Fitting a nanobody to putidaredoxin

How do you grip a protein surface where greasy and charged groups sit side by side? This site on putidaredoxin mixes a tryptophan, methionines and other nonpolar side chains with acids, amides and exposed backbone. Covering nonpolar groups generally pays, while taking water away from polar ones has a cost unless the binder offers them new partners.

Every structure and outcome here comes from a model's prediction, and none from an experiment. Residues are numbered sequentially along each chain, without an antibody numbering scheme.

The target: MGMNTYKIHVTNPDGTRTSLDALEGWQVMEILRDYGLPVKAECGGACCCATCHVYVDADWLDKLPPIGDEEECMLDSALAPKANSRLSCQIVMTPELDGLSLTIAPNGV

The starting nanobody: QVQLQESGGGLVQAGGSLRLSCAASGTLSGNYRVGWYRQAPGKEREFVATIFSNGFIYYADSVKGRFTISRDNAKNTVYLQMNSLKPEDTAVYYCAVVFLLNLAAGRYEEYWGQGTQVTVSS

Co-folded model of the target and the binder:
């Protein structure tokens, strides 16, 4: 019995792009943090802050679960929010998200 | 090493309830998650629910609203409350814990229980 690993493609705030191995079932926030990417994540993924804020590429927006009320509320306090803003702690890596493309949003790092 | 022991499976009629338990051999610490998976005969393993060390909870769409995962840290035990059970929920249910150590270096640990049978009759 083993966990699958998938790929995500991340654009840093400075424009550099990195492809990461993403372990099945993990919050995207934790994957980004584990790779040392510049995500502050002050609340540690408890959805009580907006510092795990990312922009999800348009091609991938429809593949994510619908944004929940708590996430939407926290995004109201995010730096530089956009229509494609999501909290990466609310995105769990699944087979359907293999190849997910996103950009780390400003978060005070 | 972590050892996991599932319990609480059995035979139940459709619409009924069961509560599964996953007891860990010791205190879990660090960056981890505990999850429930199920596998019916002839099918691939299916994710059911997970609870992360930070308290975040995530459910598969097929069980959302019917199943509830919870944790009792004093007993080192994670529970899966299964309500409104359907014949489609029939499977062996497995508990697993995954520790994230250094994913960039390919370092994570996973430990699995032996499984508990849940059978839902129509």
């Amino acid at each position: 019995m083993g966990m699958n690993t998938y790929k995500i493609h991340v654009t840093n705030p400075d424009g550099t792009r990195t492809s990461l191995d993403a372990l099945e079932g993990w919050q995207v926030m934790e994957i980004l943090r584990d790779y040392g990417l510049p995500v502050k994540a002050e609340c540690g993924g408890a959805c009580c802050c907006a510092t795990c804020h990312v922009y999800v590429d348009a091609d991938w927006l429809d593949k994510l679960p619908p944004i929940g009320d708590e996430e939407e509320c926290m995004l109201d306090s995010a730096l530089a929010p956009k229509a494609n803003s999501r909290l990466s702690c609310q995105i769990v890596m699944t087979p359907e998200l293999d190849g997910l493309s996103l950009t780390i949003a400003p978060n005070g790092v | 090493q972590v050892q996991l022991q599932e319990s609480g499976g059995g035979l139940v009629q459709a619409g009924g309830s069961l509560r599964l338990s996953c007891a860990a051999s010791g205190t879990l610490s660090g960056n981890y998650r505990v999850g429930w998976y199920r596998q019916a005969p002839g099918k691939e393993r299916e994710f059911v629910a997970t609870i992360f060390s930070n308290g975040f909870i995530y459910y598969a769409d097929s069980v959302k609203g019917r199943f509830t995962i919870s944790r009792d840290n004093a007993k080192n035990t994670v529970y899966l409350q299964m309500n409104s059970l359907k014949p489609e929920d029939t499977a062996v249910y497995y508990c697993a814990v995954v520790f994230l150590l250094n994913l960039a270096a390919g370092r994570y640990e996973e430990y699995w229980g032996q499984g508990t049978q849940v059978t839902v009759s129509s």

In the starting model, all three binder loops, CDR1 to CDR3, gather around target Trp26. CDR2 also reaches target Gln27 and Val92, CDR3 lies against Leu23 and the helix carrying Asp34 and Tyr35, and the framework covers the target's first three residues. This design is our first lead, and each mutant is built on the current lead and compared with it.

Tyr32 to Leu with Arg33 to Tyr, in CDR1, gets the call of much worse predicted binding. The model finds no convincing placement for this mutant. In the lead, binder Tyr32 only grazes target Trp26, while Arg33 lies against that ring and hydrogen bonds to the backbone of target Glu24 and Gly25. Disturbing those bonds may matter, though neither mutation is tested alone.

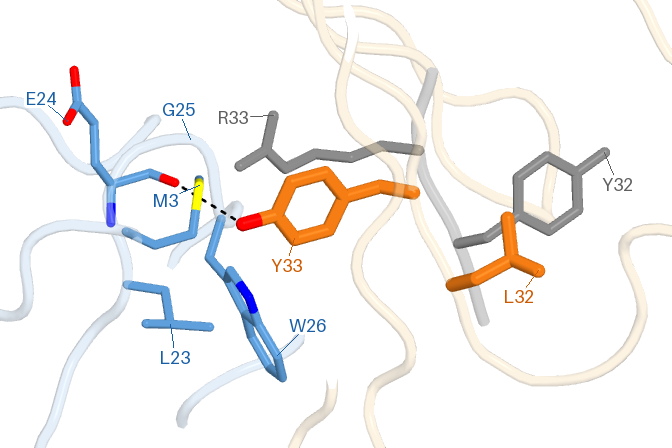
Tyr32 to Leu and Arg33 to Tyr near target Glu24, Gly25 and Trp26, with old side chains gray, new ones orange and target residues blue. The close-ups each come from a single predicted structure, whose polar contacts are dashed; the discussion ignores those that don't recur across predictions.

The binder bearing Leu103 to His and Ala104 to Ile is predicted to engage the target far less tightly than the current lead. In CDR3, Leu103 nestles among target Leu23, Ile31 and Tyr35, and both binder positions make backbone hydrogen bonds to target Asp34. There is no reliable mutant complex to inspect, but polar histidine may suit that greasy patch poorly.

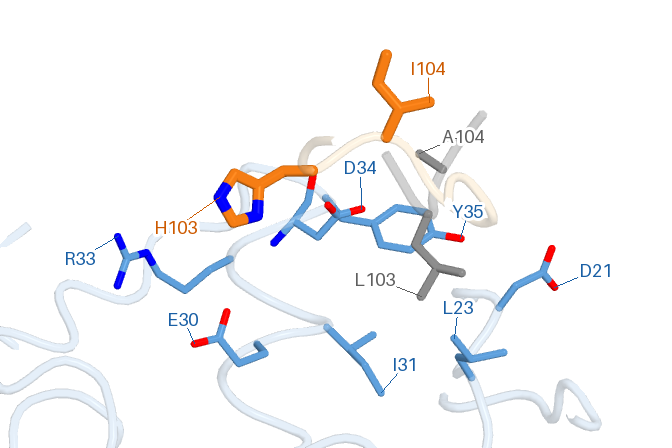
Leu103 to His and Ala104 to Ile, overlaid on the lead's pose, near target Leu23, Ile31, Asp34 and Tyr35.

If Leu100 to Lys and Leu101 to Arg are introduced into CDR3, binding is expected to improve. Binder Leu100 rests against target Trp26 and Asp34. Lysine keeps that packing and adds salt bridges to target Glu30 and Asp34, a natural match for a hydrocarbon stalk with a charged tip. Position 101 goes from brushing Asp34 to having no lasting contact, so lysine looks the likelier contributor. Both mutations join the lead.

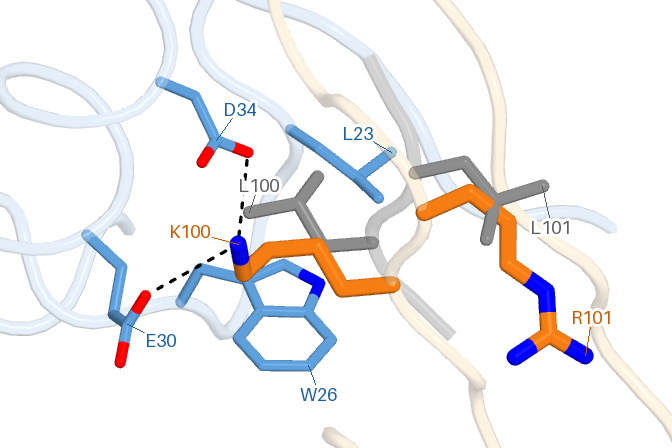
Leu100 to Lys and Leu101 to Arg near target Trp26, Glu30 and Asp34.

In the mutant with Phe56 to Tyr and Tyr108 to Phe, the modelled interaction is greatly weakened. Phe56 in CDR2 covers target Gln27, Gln90 and Val92, and Tyr108 in CDR3 leans on target Leu23. One ring gains a hydroxyl and the other loses one, yet the binder no longer docks with confidence. The contacts do not explain so large an effect.

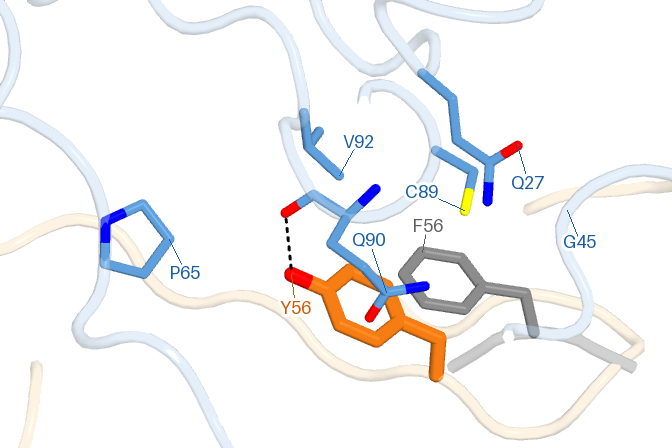
Phe56 to Tyr near target Gln27, Gln90 and Val92.

Modelling Ala104 to Arg suggests much poorer binding. The alanine sits against target Tyr35, and the mutant yields no trustworthy arrangement. A long, charged side chain may be hard to accommodate in this version of CDR3, which already carries Lys100, Arg101 and Arg107.

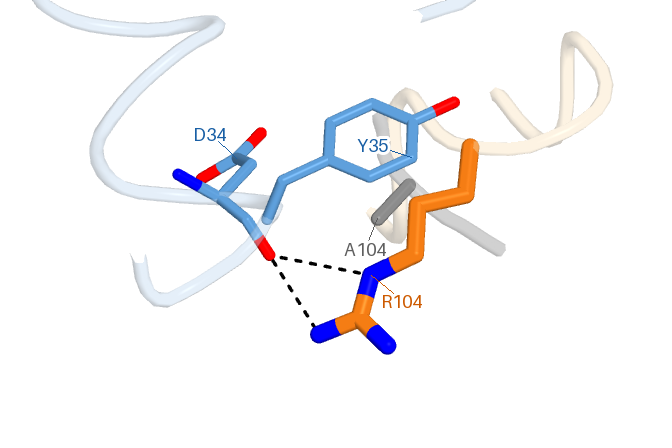
Ala104 to Arg near target Asp34 and Tyr35.

For Arg107 to Leu, the call is better predicted binding. Neither side chain at this CDR3 position holds a contact with the target, although binder Asn102 now meets target Asp34. Any benefit is presumably indirect, perhaps through the loop's shape or its reduced positive charge. Leu107 is carried forward.

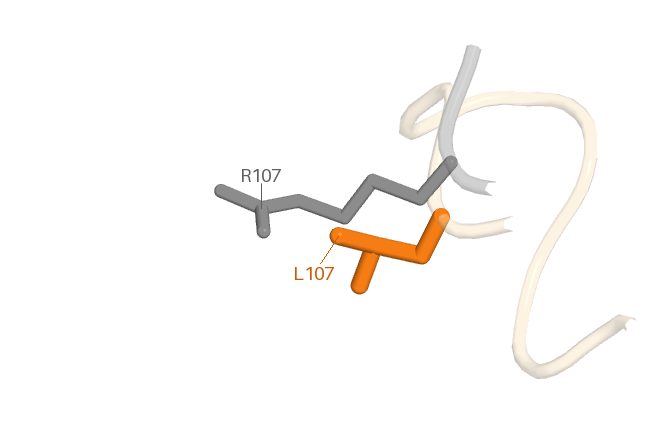
Arg107 to Leu, with no target residue near enough to draw.

The binder bearing Phe52 to Leu, Lys100 to Leu and Tyr108 to Trp is predicted to hold the target far less tightly than the current lead. Phe52 in CDR2 lies against target Trp26 and Gln27, whereas leucine merely skims Glu30. Binder position 100 loses both salt bridges. Trp108 keeps target Leu23 and adds Thr5, but that extra reach evidently fails to rescue the combination.

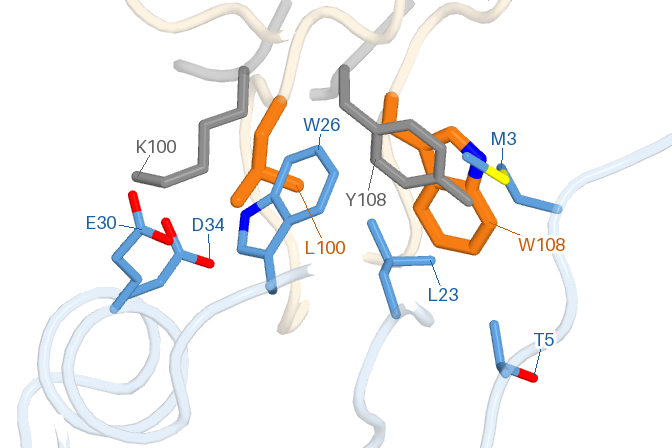
Lys100 to Leu and Tyr108 to Trp near target Thr5, Leu23, Trp26, Glu30 and Asp34.

If Lys100 to Leu is introduced alone, binding is expected to weaken. Leucine still touches target Trp26 and Asp34 but cannot form the salt bridges to Glu30 and Asp34. This isolates lysine's value in the current lead, most likely through its charge. The drop is smaller than the preceding one, suggesting that the other two mutations there added harm between them.

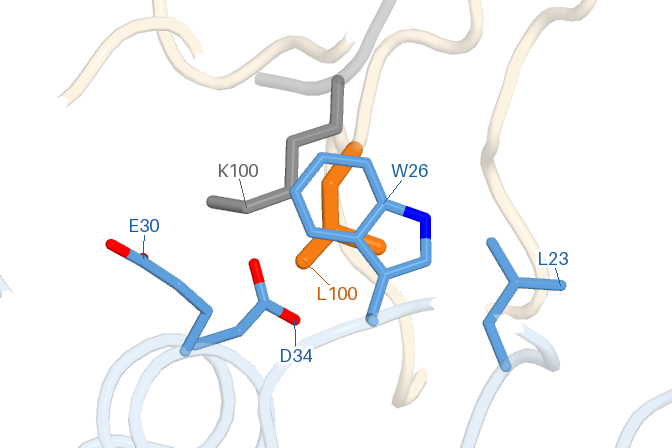
Lys100 to Leu near target Trp26, Glu30 and Asp34.

In the mutant with Thr50 to Ile, Asn54 to Asp and Tyr108 to Asp, the computed interaction is far weaker. In the lead's CDR2, Thr50 grazes target Gly25 and Asn54 hydrogen bonds to the backbone of target Gly44. No dependable complex emerges for the mutant. Two new carboxylates may be unwelcome at an acidic site, and aspartate is a poor substitute for the ring covering target Leu23.

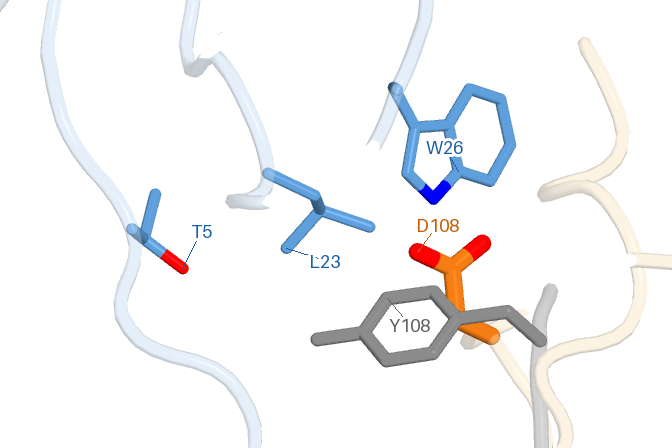
Tyr108 to Asp near target Thr5, Leu23 and Trp26.

Modelling Leu103 to Met with Tyr108 to Val suggests much poorer binding. Both original side chains touch target Leu23, and binder Leu103 also meets Trp26, Ile31 and Asp34. The replacements are hydrophobic, yet the model cannot place the binder securely. Shape may therefore matter here as well as greasiness.

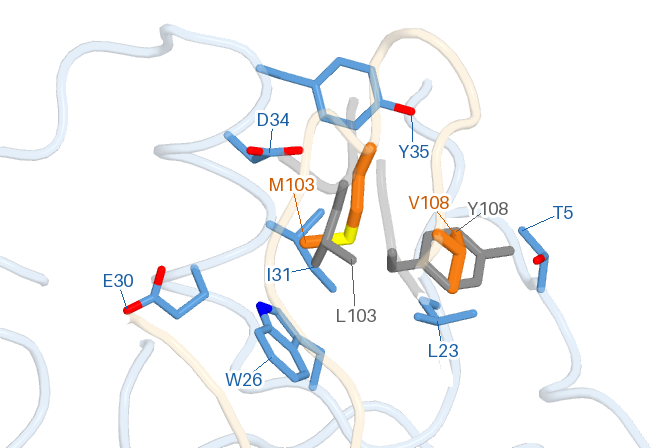
Leu103 to Met and Tyr108 to Val near target Leu23, Trp26, Ile31 and Asp34.

For Tyr32 to Glu, Phe56 to Trp and Ala104 to Asp, the call is much worse predicted binding. Acids replace binder residues beside target Trp26 and Asp34, while a larger ring must fit the patch around target Gln27 and Val92. Repulsion and crowding are both plausible, but without a credible docked structure they cannot be told apart.

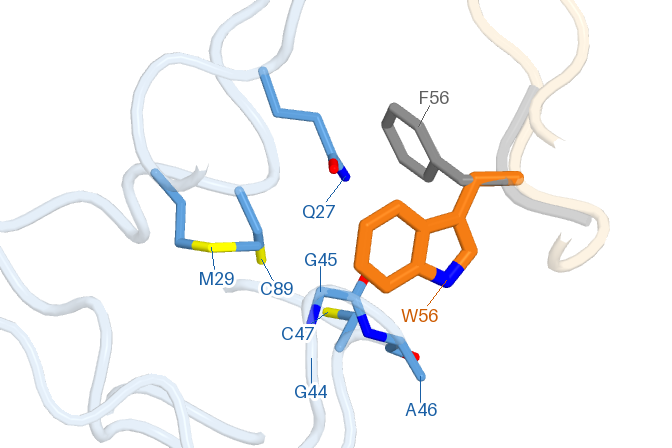
Phe56 to Trp, overlaid on the lead's pose, near target Gln27, Met29, Gly45 and Cys89.

The binder bearing Arg33 to Asn and Ala105 to Gly is predicted to engage far less tightly than the current lead. Asparagine keeps the hydrogen bond to target Gly25 and the contact with Trp26, but loses arginine's reach to Met3 and Glu24. Binder position 105 has no persistent contact either way, though glycine could loosen CDR3, and neighbouring Ala104 does lose touch with target Asp34.

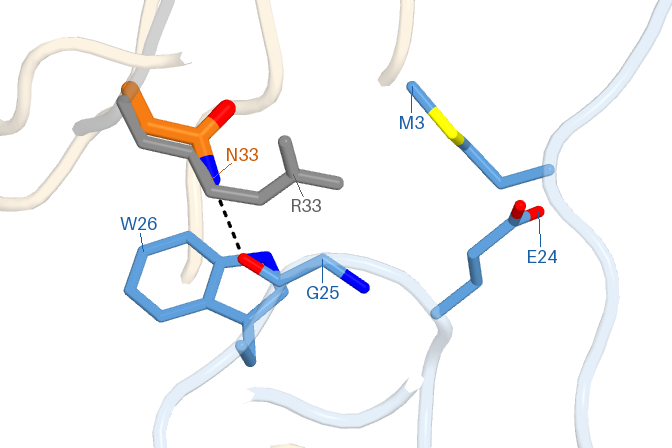
Arg33 to Asn near target Met3, Glu24, Gly25 and Trp26.

If Arg33 to Asn, Phe52 to Gln and Lys100 to Leu are introduced together, binding is expected to improve. Gln52 preserves phenylalanine's packing against target Trp26 and Gln27 while adding hydrogen bonds to both the backbone and side chain of Gln27. Asn33 again holds target Gly25 and Trp26. Leu100 gives up the salt bridges, but binder Asn31 and Asn54 regain hydrogen bonds to target Glu30 and Gln27, respectively.

This network of amides may outweigh the loss of lysine, which was costly alone. Gln52 is a tempting explanation, but no mutant isolates it. All three mutations enter the lead.

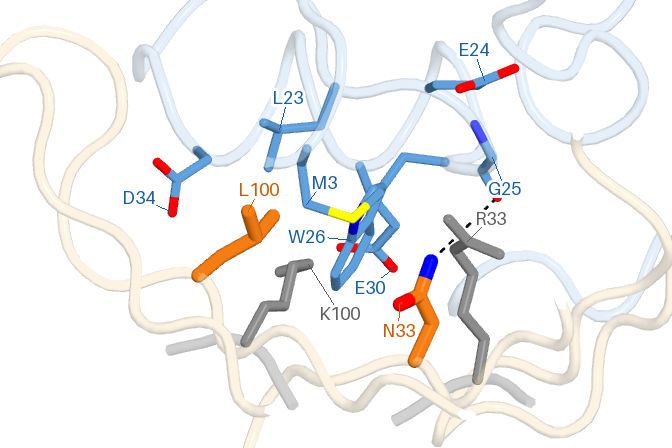
Arg33 to Asn and Lys100 to Leu near target Gly25, Trp26, Glu30 and Asp34.

In the Ala104 to Arg mutant of this lead, the predicted interaction is preserved at about the same strength. Arginine keeps alanine's contact with target Tyr35 and adds a hydrogen bond to its backbone. The same mutation was very damaging earlier, so context matters, possibly because the binder has since shed three positive charges. The lead keeps alanine.

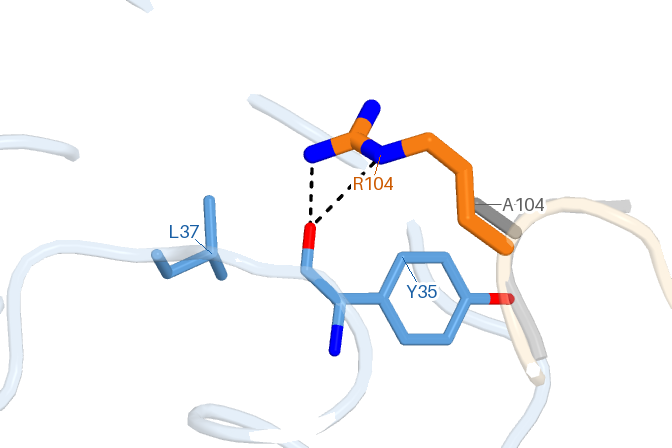
Ala104 to Arg near target Tyr35 and Leu37.

Modelling Ser53 to Asn suggests essentially unchanged binding. Although this CDR2 position lies between two contact residues, neither serine nor asparagine engages the target steadily, which probably explains the indifference. Serine stays.

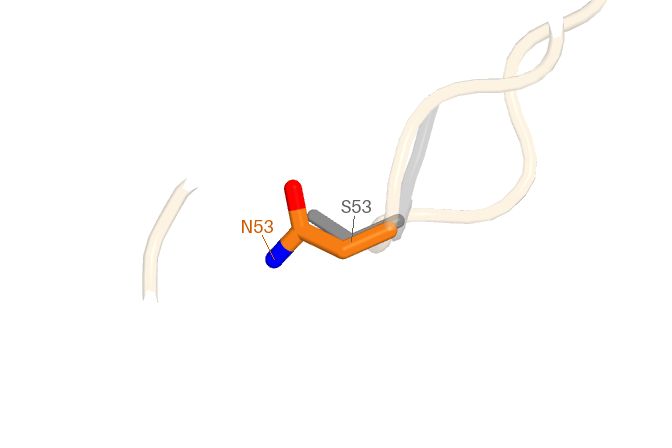
Ser53 to Asn, with no target residue near enough to draw.

For Phe56 to Tyr alone, the call is no real difference in predicted binding. Both rings cover target Gln27, Gln90 and Val92, and a new hydrogen bond from binder Thr50 to the backbone of target Gly25 brings no clear gain. This casts suspicion on Tyr108 to Phe in the earlier pair, although the background has changed. Phenylalanine stays.

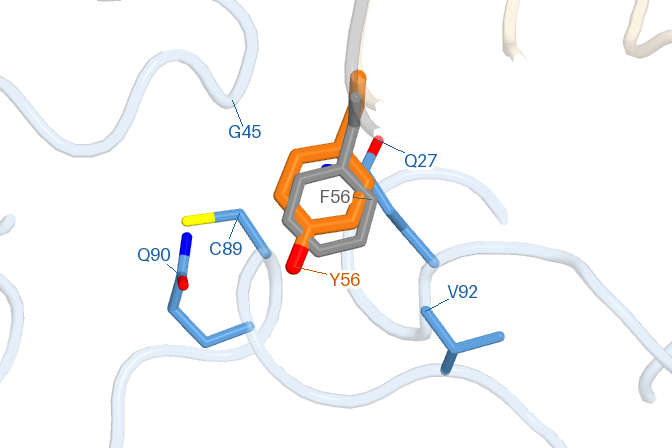
Phe56 to Tyr near target Gln27, Gln90 and Val92.

The best design therefore differs from the start by Arg33 to Asn, Phe52 to Gln, Leu101 to Arg and Arg107 to Leu, with position 100 back at leucine. It is predicted to bind far better than the starting nanobody, with moderate confidence in the modelled interface.

Its sequence: QVQLQESGGGLVQAGGSLRLSCAASGTLSGNYNVGWYRQAPGKEREFVATIQSNGFIYYADSVKGRFTISRDNAKNTVYLQMNSLKPEDTAVYYCAVVFLRNLAAGLYEEYWGQGTQVTVSS

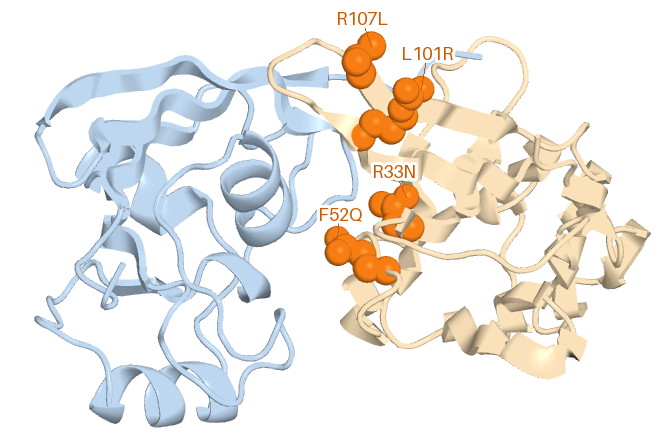
The final complex, with the target pale blue, the binder pale orange and side chains that differ from the start as orange spheres.

The predictions favor a binder that surrounds target Trp26 and supplies hydrogen bonds to its polar neighbours. Amides at binder positions 31, 33, 52 and 54 do this as a group, pairing with target Glu30, Gly25 and Gln27. Position 100 offers hydrocarbon to Trp26: lysine beats leucine alongside binder Arg33 and Phe52, while leucine serves in the amide-rich design. Away from direct contact, leucine is preferred to arginine at 107.

Around that centre, the favored designs keep Leu103 and Tyr108 on the patch around target Leu23, and phenylalanine or tyrosine at 56 against target Val92. Framework residues Tyr37, Arg45, Tyr94 and Trp112, with Glu110 in CDR3, hold the target's N terminus, though none is varied here. The predictions argue against adding acids near this site or reshaping positions 103 and 108, with the caution that this evidence comes from combined mutations. They also discourage arginine at 104 when the binder's loops are already rich in positive charge.